# Binding a response regulator with a two-helix minibinder

## The target and its site

The target is a two-component system response regulator from a Microgenomates group bacterium, possibly just one domain of the full protein. Response regulators are signalling proteins, typically switched by phosphorylation of an aspartate.

Target sequence: MSNKSILLVEDDEFLQQLYFELLSNEKFHVTASGDGTEALKLIESKNWDLILLDIMLPGLDGFQIVEKLEKTQKKKLNTIVYLTNLDGNDDDLKKLKKVRKFMIKSDMSPLEFVENVKKLLSK

The site considered here joins the stretch from Asp11 to Lys27, mostly helical, to a second patch running from Lys105 to Leu111, with Met56 and Asn85 nearby. It mixes hydrophobic side chains (Phe14, Leu15, Leu18, Leu22, Leu111) with acidic ones (Asp11, Asp12, Glu13, Glu21).

The binder is a minibinder of 73 residues, described here as helix 1 followed by helix 2.

Starting design: QSEREEAKEIAEALIRFIDKNWKQLFRAREEARRRLDSEEYEEFLAQLKEAFKGLFEAMREFREAILEEDEEQ

The predicted pose of the binder on its target:
């Protein structure tokens, strides 16, 4: 797993740093961003093994990013996993199904998050 | 045990502590995000990051030690 590249898109600085450190300690090659516009540029710049994409972001939100990719780089949707919260996102189930998977941040402890990512990359 | 093994054990113990208390920590952070204005929330985050500074430093030092060992291999 040490050669896998992960793009982590999370605007909460504490959660971003926690997830970044946990994944880096598993020897994944992690890049972090807290801005949706920057994230879209990073997604387009190279092929990532996994993209962890928060929905609520400054700039472009996660749904808008996926909408743009649907039109220009649809295969990248297969590497995207949404991160979401339970507490008030009125998300359309259809939008959540446009990517590989979604994960609920409030339901995962930090170690469960790491194990879920390891499973996604091991196939 | 080597210094690397000790750092790993410390980081794992701290991670298990956070993991055990995660739902409470997560809810406290979400409540602060919801109730505080932007300046107050930024101050809360700074205090939270300072409280966890030692954990993040230990995790980074452990990772850097592993990377150095791998490069020498």

Structures and outcomes alike are computed: every change in binding below is a prediction, and none has been measured. The model does not place the starting design on the target with any confidence, so its contacts cannot be described. Each trial edits the best design so far, called the parent sequence.

## Helix 1 and the facing stretch of helix 2

Trial 1 makes the edit I15N/L25F/D70E. Predicted binding is weaker, and the starting design remains the parent sequence. Residues 15 and 25 lie on helix 1, residue 70 near the end of helix 2. Neither design has a reliable placement, so contacts cannot explain the result. One possible reason is that asparagine puts a polar amide where the binder had a hydrophobic isoleucine, but the three changes were made together.

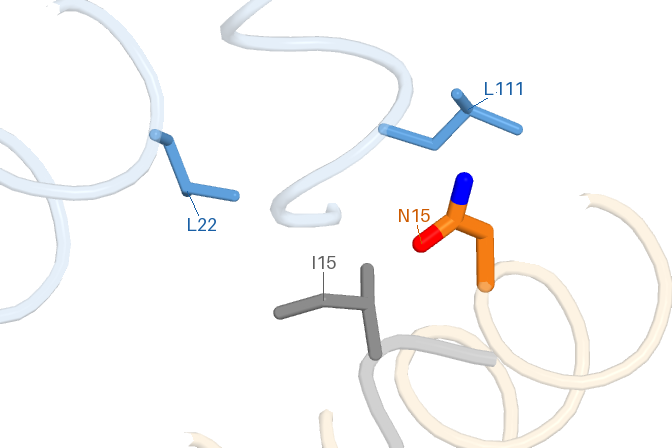
Close-up of I15N, with the old side chain in gray, the new one in orange, and target residues Leu22 and Leu111 in blue. The close-ups each come from a single predicted structure, whose polar contacts are dashed; only those that persist from model to model count as bonds in the text.

Trial 2 makes the edit F26Q/R33K/F52Y/A65L. The prediction barely moves, and the parent sequence stays as it was. On helix 1, Phe26 gives way to a polar glutamine, and Arg33 to lysine, which is also positively charged. On helix 2, Tyr52 keeps an aromatic ring and Leu65 adds bulk. Again no trustworthy placement emerges, so the contacts are silent on why these changes balance out.

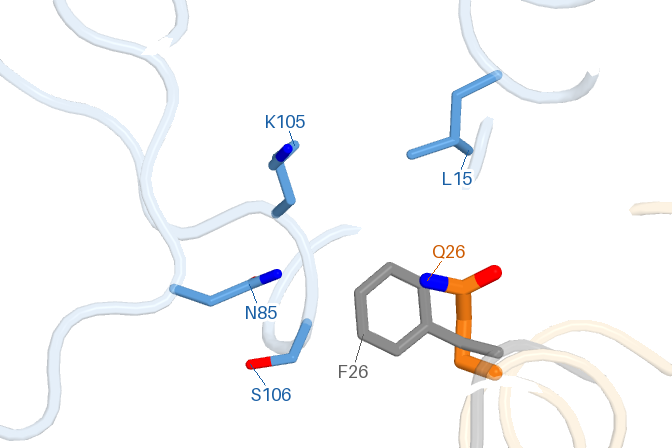
Close-up of F26Q, with target residues Leu15, Asn85, Lys105 and Ser106.

Trial 3 makes the edit I18Y/F26S/Y41H/R63E. It comes out behind in the prediction and is not carried forward. Residues 18 and 26 are on helix 1, 41 and 63 on helix 2. The binding position remains uncertain before and after. Three hydrophobic or aromatic side chains change character here, and Arg63 has its charge reversed. That reversal may matter beside an acidic site, though nothing separates it from the other changes.

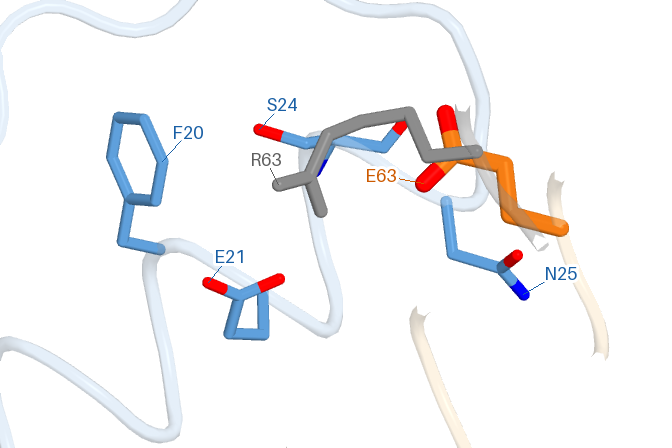
Close-up of R63E, with target residues Phe20, Glu21, Ser24 and Asn25.

## The side of helix 2 near Phe14

Trial 4 makes the edit E43Q/F52Y/E72A. Predicted binding is essentially unchanged, and the parent sequence is kept. All three residues are on helix 2. In this variant the model does show contacts: the binder's Tyr52 rests against the target's Phe14, while Gln43 and Ala72 have no lasting contact with the target. Tyrosine retains the aromatic ring of phenylalanine, which may be why the swap is tolerated.

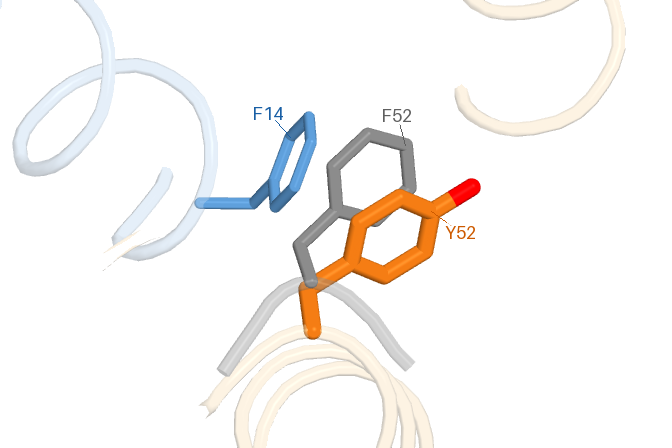
Close-up of F52Y, with target residue Phe14.

Trial 5 makes the edit R33K/D70E. The two designs are level in the prediction, so the parent sequence does not change. Neither has a dependable placement. Both changes preserve charge, positive at residue 33 on helix 1 and negative at residue 70 on helix 2, which plausibly accounts for the small effect.

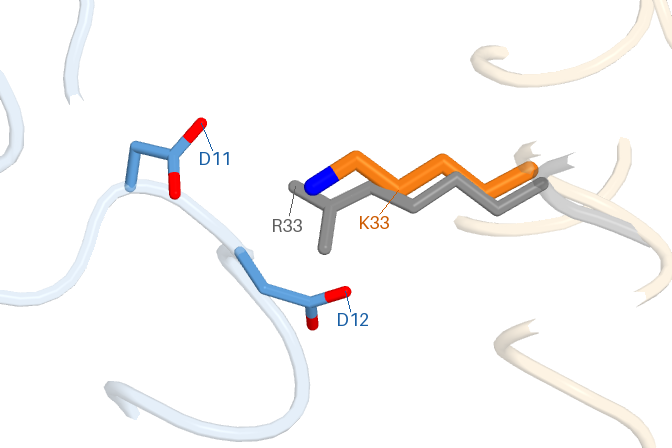
Close-up of R33K, with target residues Asp11 and Asp12.

Trial 6 makes the edit L45V/F56N/R60K/R63Q. Predicted binding is weaker, and the edit is dropped. Everything changed lies on helix 2, and no contacts can be read with confidence on either side of the comparison. Replacing the hydrophobic Phe56 with a polar asparagine is a reasonable suspect, but Arg63 also loses its charge, and the trial cannot tell these apart.

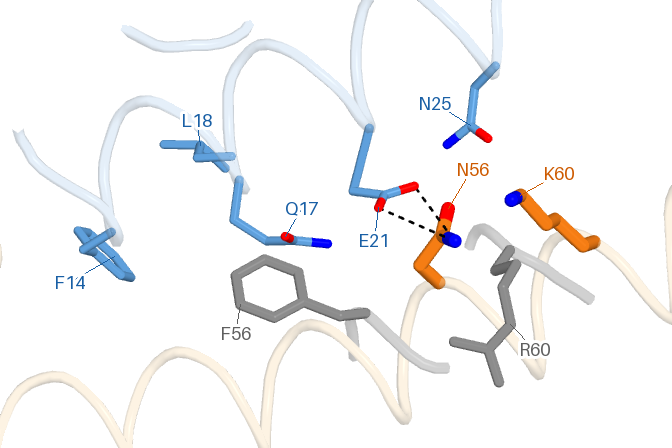
Close-up of F56N and R60K, with target residues Phe14, Gln17, Leu18, Glu21 and Asn25.

Trial 7 makes the edit R16N/L45A/K49I. It comes out ahead in the prediction and becomes the new parent sequence. On helix 2, Ile49 now lies against the target's Glu13 and Phe14. Asn16, on helix 1, only grazes the target's Leu111, and Ala45 has no lasting contact. A hydrophobic side chain in place of a charged lysine should suit Phe14, though the other two changes may contribute.

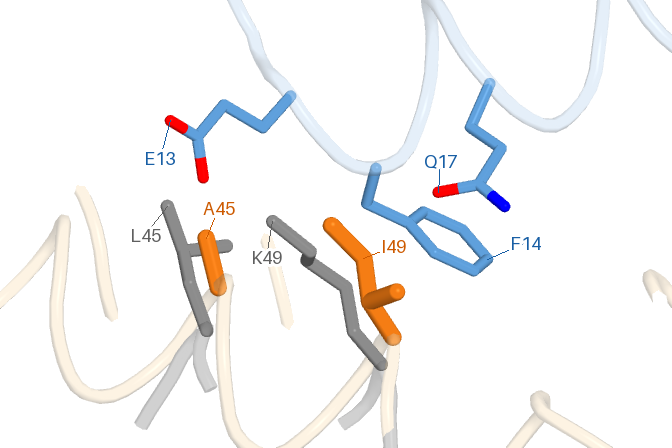
Close-up of K49I and L45A, with target residues Glu13, Phe14 and Gln17.

## Asp19, Trp22 and the residues across from them

Trial 8 makes the edit D19I/L48A/R60E. Predicted binding is weaker, and the parent sequence stands. In the parent, Asp19 on helix 1 hydrogen-bonds to the target's Ser109 and to the backbone of Leu111, which it also touches. On helix 2, Leu48 covers Phe14 and Arg60 forms a salt bridge with Glu21. The variant has no reliable placement. A likely reason is lost polar pairing: isoleucine's side chain cannot hydrogen-bond, and Glu60 would repel Glu21.

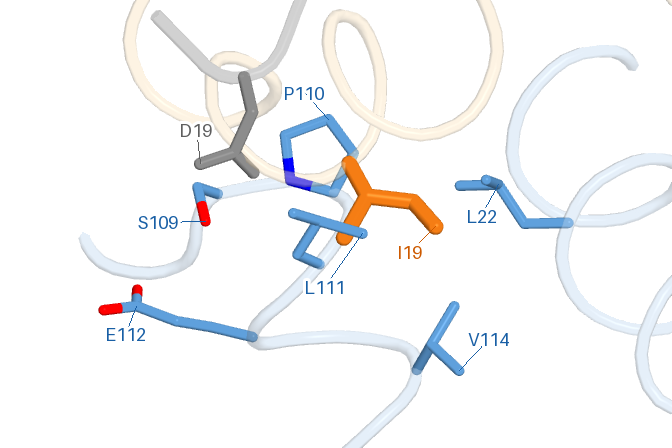
Close-up of D19I, the variant laid onto the earlier design's pose, with target residues including Leu22, Ser109, Pro110 and Leu111.

Trial 9 makes the edit W22Y/M59A/F62I. It falls behind in the prediction and is not carried forward. The parent's Trp22, on helix 1, reaches the target's Leu15, Leu18, Ser109 and Pro110, and hydrogen-bonds to the backbone of Met108. On helix 2, Met59 sits against Glu21 and Leu22, and Phe62 against Asn25. With the edit, the model loses its confident placement. Every replacement is smaller, so lost contact surface is a plausible cause, shared among the three.

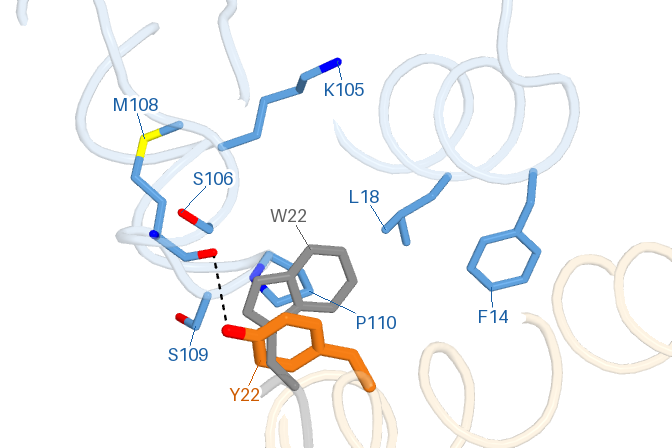
Close-up of W22Y, with target residues including Phe14, Leu18, Met108, Ser109 and Pro110.

Trial 10 makes the edit D19E/F26Q/R29M, all on helix 1. There is no real difference in predicted binding, and the parent sequence is retained. Glu19 keeps the hydrogen bonds to Ser109 and the Leu111 backbone. Gln26 only skims Leu15, Lys105 and Ser106, where Phe26 had rested firmly against them and Asn85. Met29 gives up Arg29's salt bridge with Asp12 and touches Phe14 instead. The whole binder also shifts: Trp22 gains Phe14 and Arg33 gains Asp12, while Ile15 loses Leu22 and Leu111, and Leu25 loses Phe14. These gains and losses may roughly cancel.

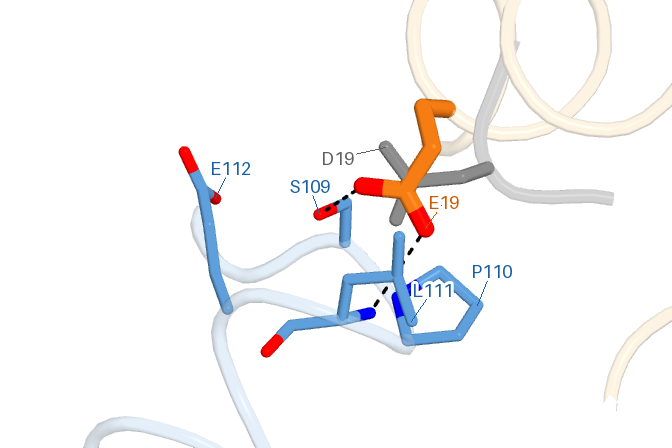
Close-up of D19E, with target residues Ser109, Pro110, Leu111 and Glu112.

## From the helix 1 leucines to Lys27

Trial 11 makes the edit I15L/I18L/A51E. Predicted binding is stronger, and this becomes the parent sequence. Leu15 keeps the contacts Ile15 had with the target's Leu22 and Leu111. Ile18 had merely brushed Pro110; the binder's Leu18 sits properly against both Pro110 and the target's own Leu18. Glu51, on helix 2, has no lasting contact, like the alanine before it. Leucine is as hydrophobic as isoleucine but differently shaped, which may let residue 18 reach further.

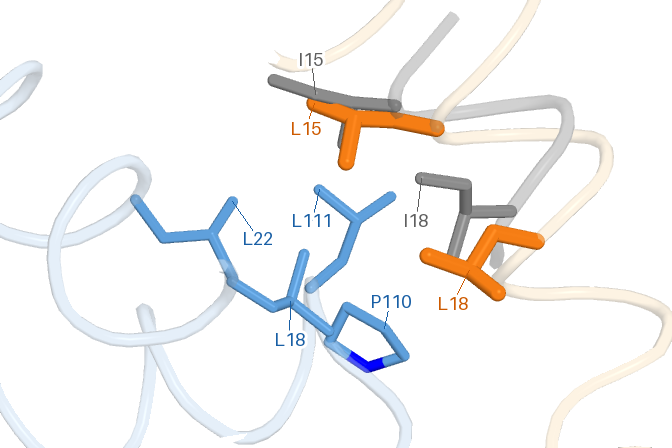
Close-up of I15L and I18L, with target residues Leu18, Leu22, Pro110 and Leu111.

Trial 12 makes the edit Q47N/E64R/I66E/D70E, all on helix 2. It comes out ahead in the prediction and is carried forward. Residues 47 and 64 have no lasting contact before or after. Ile66 had leaned on the target's Lys27; Glu66 still does, and adds a salt bridge to it. Glu70 keeps the salt bridge with Lys27 that Asp70 made. The extra negative charge facing a lysine is a sensible explanation for the gain, although hydrogen bonds from residues 59 and 63 to Asn25 disappear.

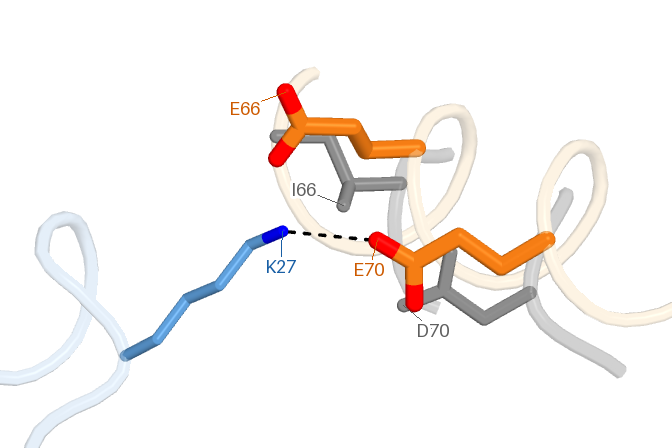
Close-up of I66E and D70E, with target residue Lys27.

Trial 13 makes the edit A46R/F52Y/M59L, again on helix 2. Predicted binding is stronger, and the result is the new parent sequence. Tyr52 stays against Phe14, as Phe52 did. Leu59 keeps Glu21 and Asn25 but loses Met59's contact with Leu22. Arg46 just reaches Glu13, where alanine had no lasting contact, and the binder's Glu42 no longer sits close to that like-charged residue. Better charge matching near Glu13 may help, but the edits are not separated.

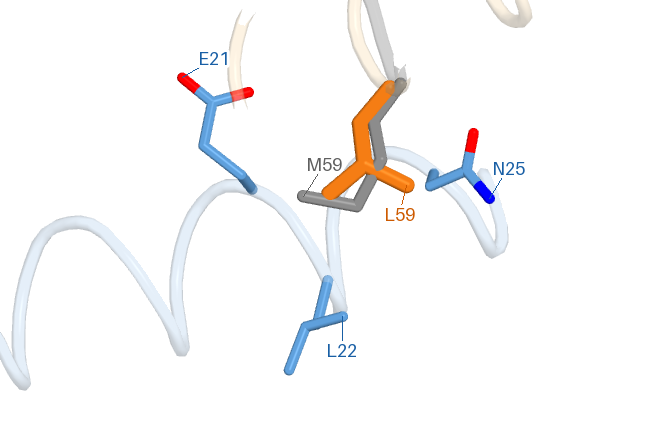
Close-up of M59L, with target residues Glu21, Leu22 and Asn25.

## Phe56, the Phe14 pocket and Ser24

Trial 14 makes the edit I49V/F56Y. Predicted binding is much weaker, and the parent sequence is kept. Phe56 had lain against the target's Gln17, Leu18 and Glu21. Tyr56 touches Leu22, Asn25 and Leu111 instead, and hydrogen-bonds to Glu26. Val49 keeps Phe14 but trades Glu13 for Gln17 and Leu18. The binder shifts as a whole, and on helix 1 Leu15 and Leu18 lose contacts. Tyrosine's polar hydroxyl may fit poorly where Phe56 sat, but Val49 could share the blame.

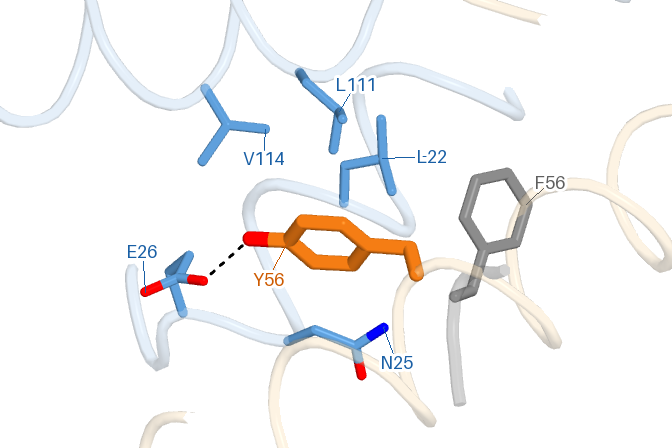
Close-up of F56Y, the old binder laid onto the new pose, with target residues including Leu22, Asn25, Glu26 and Leu111.

Trial 15 makes the edit F17E/E61R. It comes out ahead in the prediction and becomes the parent sequence. Residue 17 on helix 1 and residue 61 on helix 2 have no lasting contact with the target, before or after. The only recorded difference is that Ile49 now also touches the target's Gln17. That is a small change, and the contacts do not really explain the improvement.

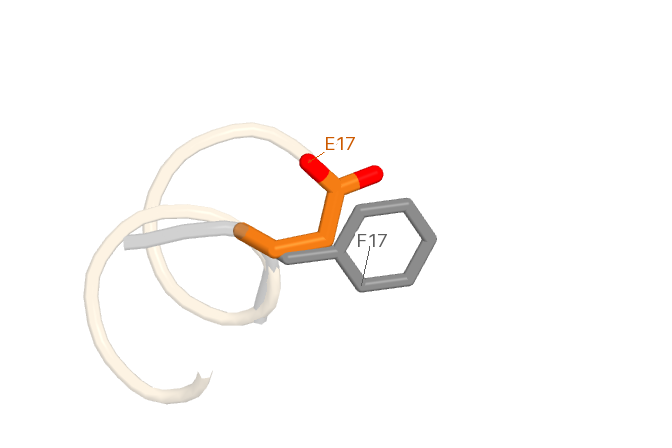
Close-up of F17E, with no target residue close enough to be drawn.

Trial 16 makes the edit L25V/R35K, both on helix 1. Predicted binding holds steady, and the parent sequence does not change. Val25 still rests against Phe14, as Leu25 did, and residue 35 has no lasting contact in either form. Valine is smaller but still hydrophobic, which may be enough at this position.

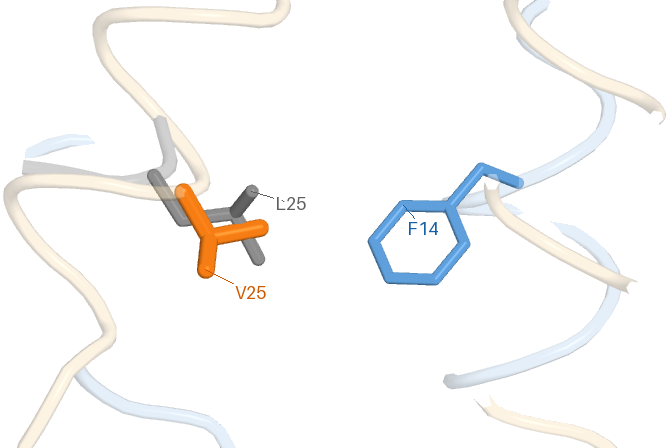
Close-up of L25V, with target residue Phe14.

Trial 17 makes the edit R46L/L48Y/R63K/E70D, all on helix 2. Predicted binding is far weaker, and the edit is rejected. Tyr48 still meets Phe14, but Trp22 and Leu25 lose their contact with it, and Ile49 loses Gln17. Lys63 still touches Ser24 without Arg63's hydrogen bond to its backbone. Asp70 keeps the salt bridge with Lys27, and Leu46 grazes Glu13 as Arg46 did. The larger, more polar Tyr48 may crowd the residues around Phe14, though four changes came together.

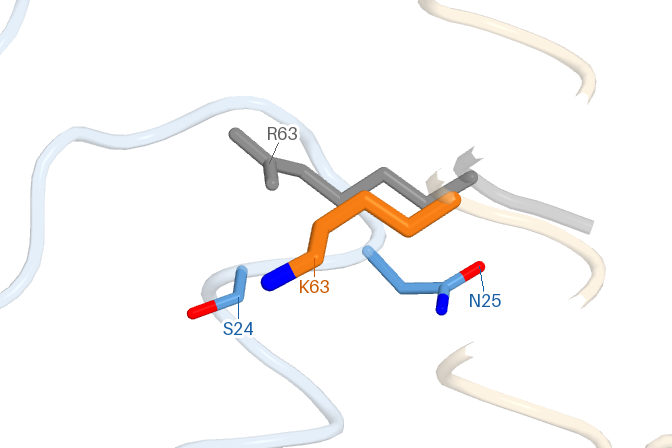
Close-up of R63K, with target residues Ser24 and Asn25.

The best design overall is the one from trial 15. It is predicted to bind far better than the starting design, with a confidently modelled interface.

Final design: QSEREEAKEIAEALLNELDKNWKQLFRAREEARRRLDSEEYEEFARNLIEEYKGLFEALRRFRRAELEEEEEQ

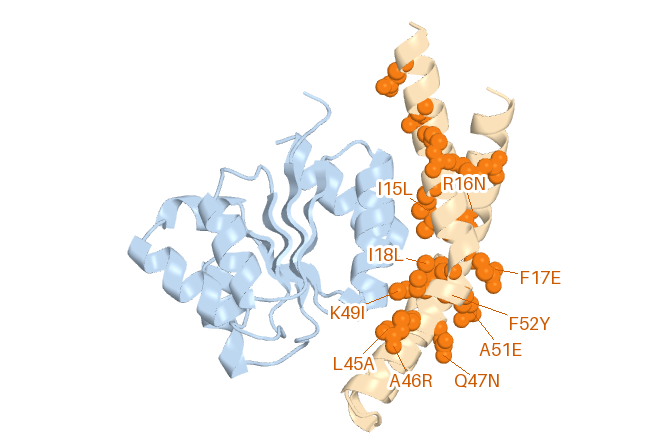
The whole final complex, target in pale blue and binder in pale orange, with the side chains that differ from the start shown as orange spheres.

## What this target wants from a binder

The predictions favor a hydrophobic core around the target's Phe14. Trp22, Leu25, Leu48, Ile49 and Tyr52 of the binder all meet it. Position 52 accepts either phenylalanine or tyrosine, and position 25 accepts valine. Leu48 is best left alone, since both alanine and tyrosine appear only in losing combinations. Trp22 also reaches the Lys105 to Pro110 patch, and the one trial that shrinks it falls behind.

Leucine suits positions 15 and 18, facing Leu22, Leu111, Pro110 and the target's Leu18. Position 56 favors phenylalanine: asparagine and tyrosine both sit in weaker designs, never tested alone. At position 59, leucine does well and alanine poorly, again in company.

Charge should answer charge. An acid at 19 serves Ser109 and the Leu111 backbone, whether aspartate or glutamate. Arg60 pairs with Glu21, and a positive residue at 33 suits Asp11. Acids at 66 and 70 pair with Lys27. Arg63 hydrogen-bonds to the backbone of Ser24, and every trial that replaces it comes out behind, though always alongside other edits. Phe26 looks less critical, since glutamine appears there twice without a clear cost.

What the predictions advise against is polar groups in the hydrophobic core, acids facing Glu21, and trimming several large contact residues at once. Contacts are not the whole account, however: trial 15 improves the prediction through positions that do not steadily touch the target.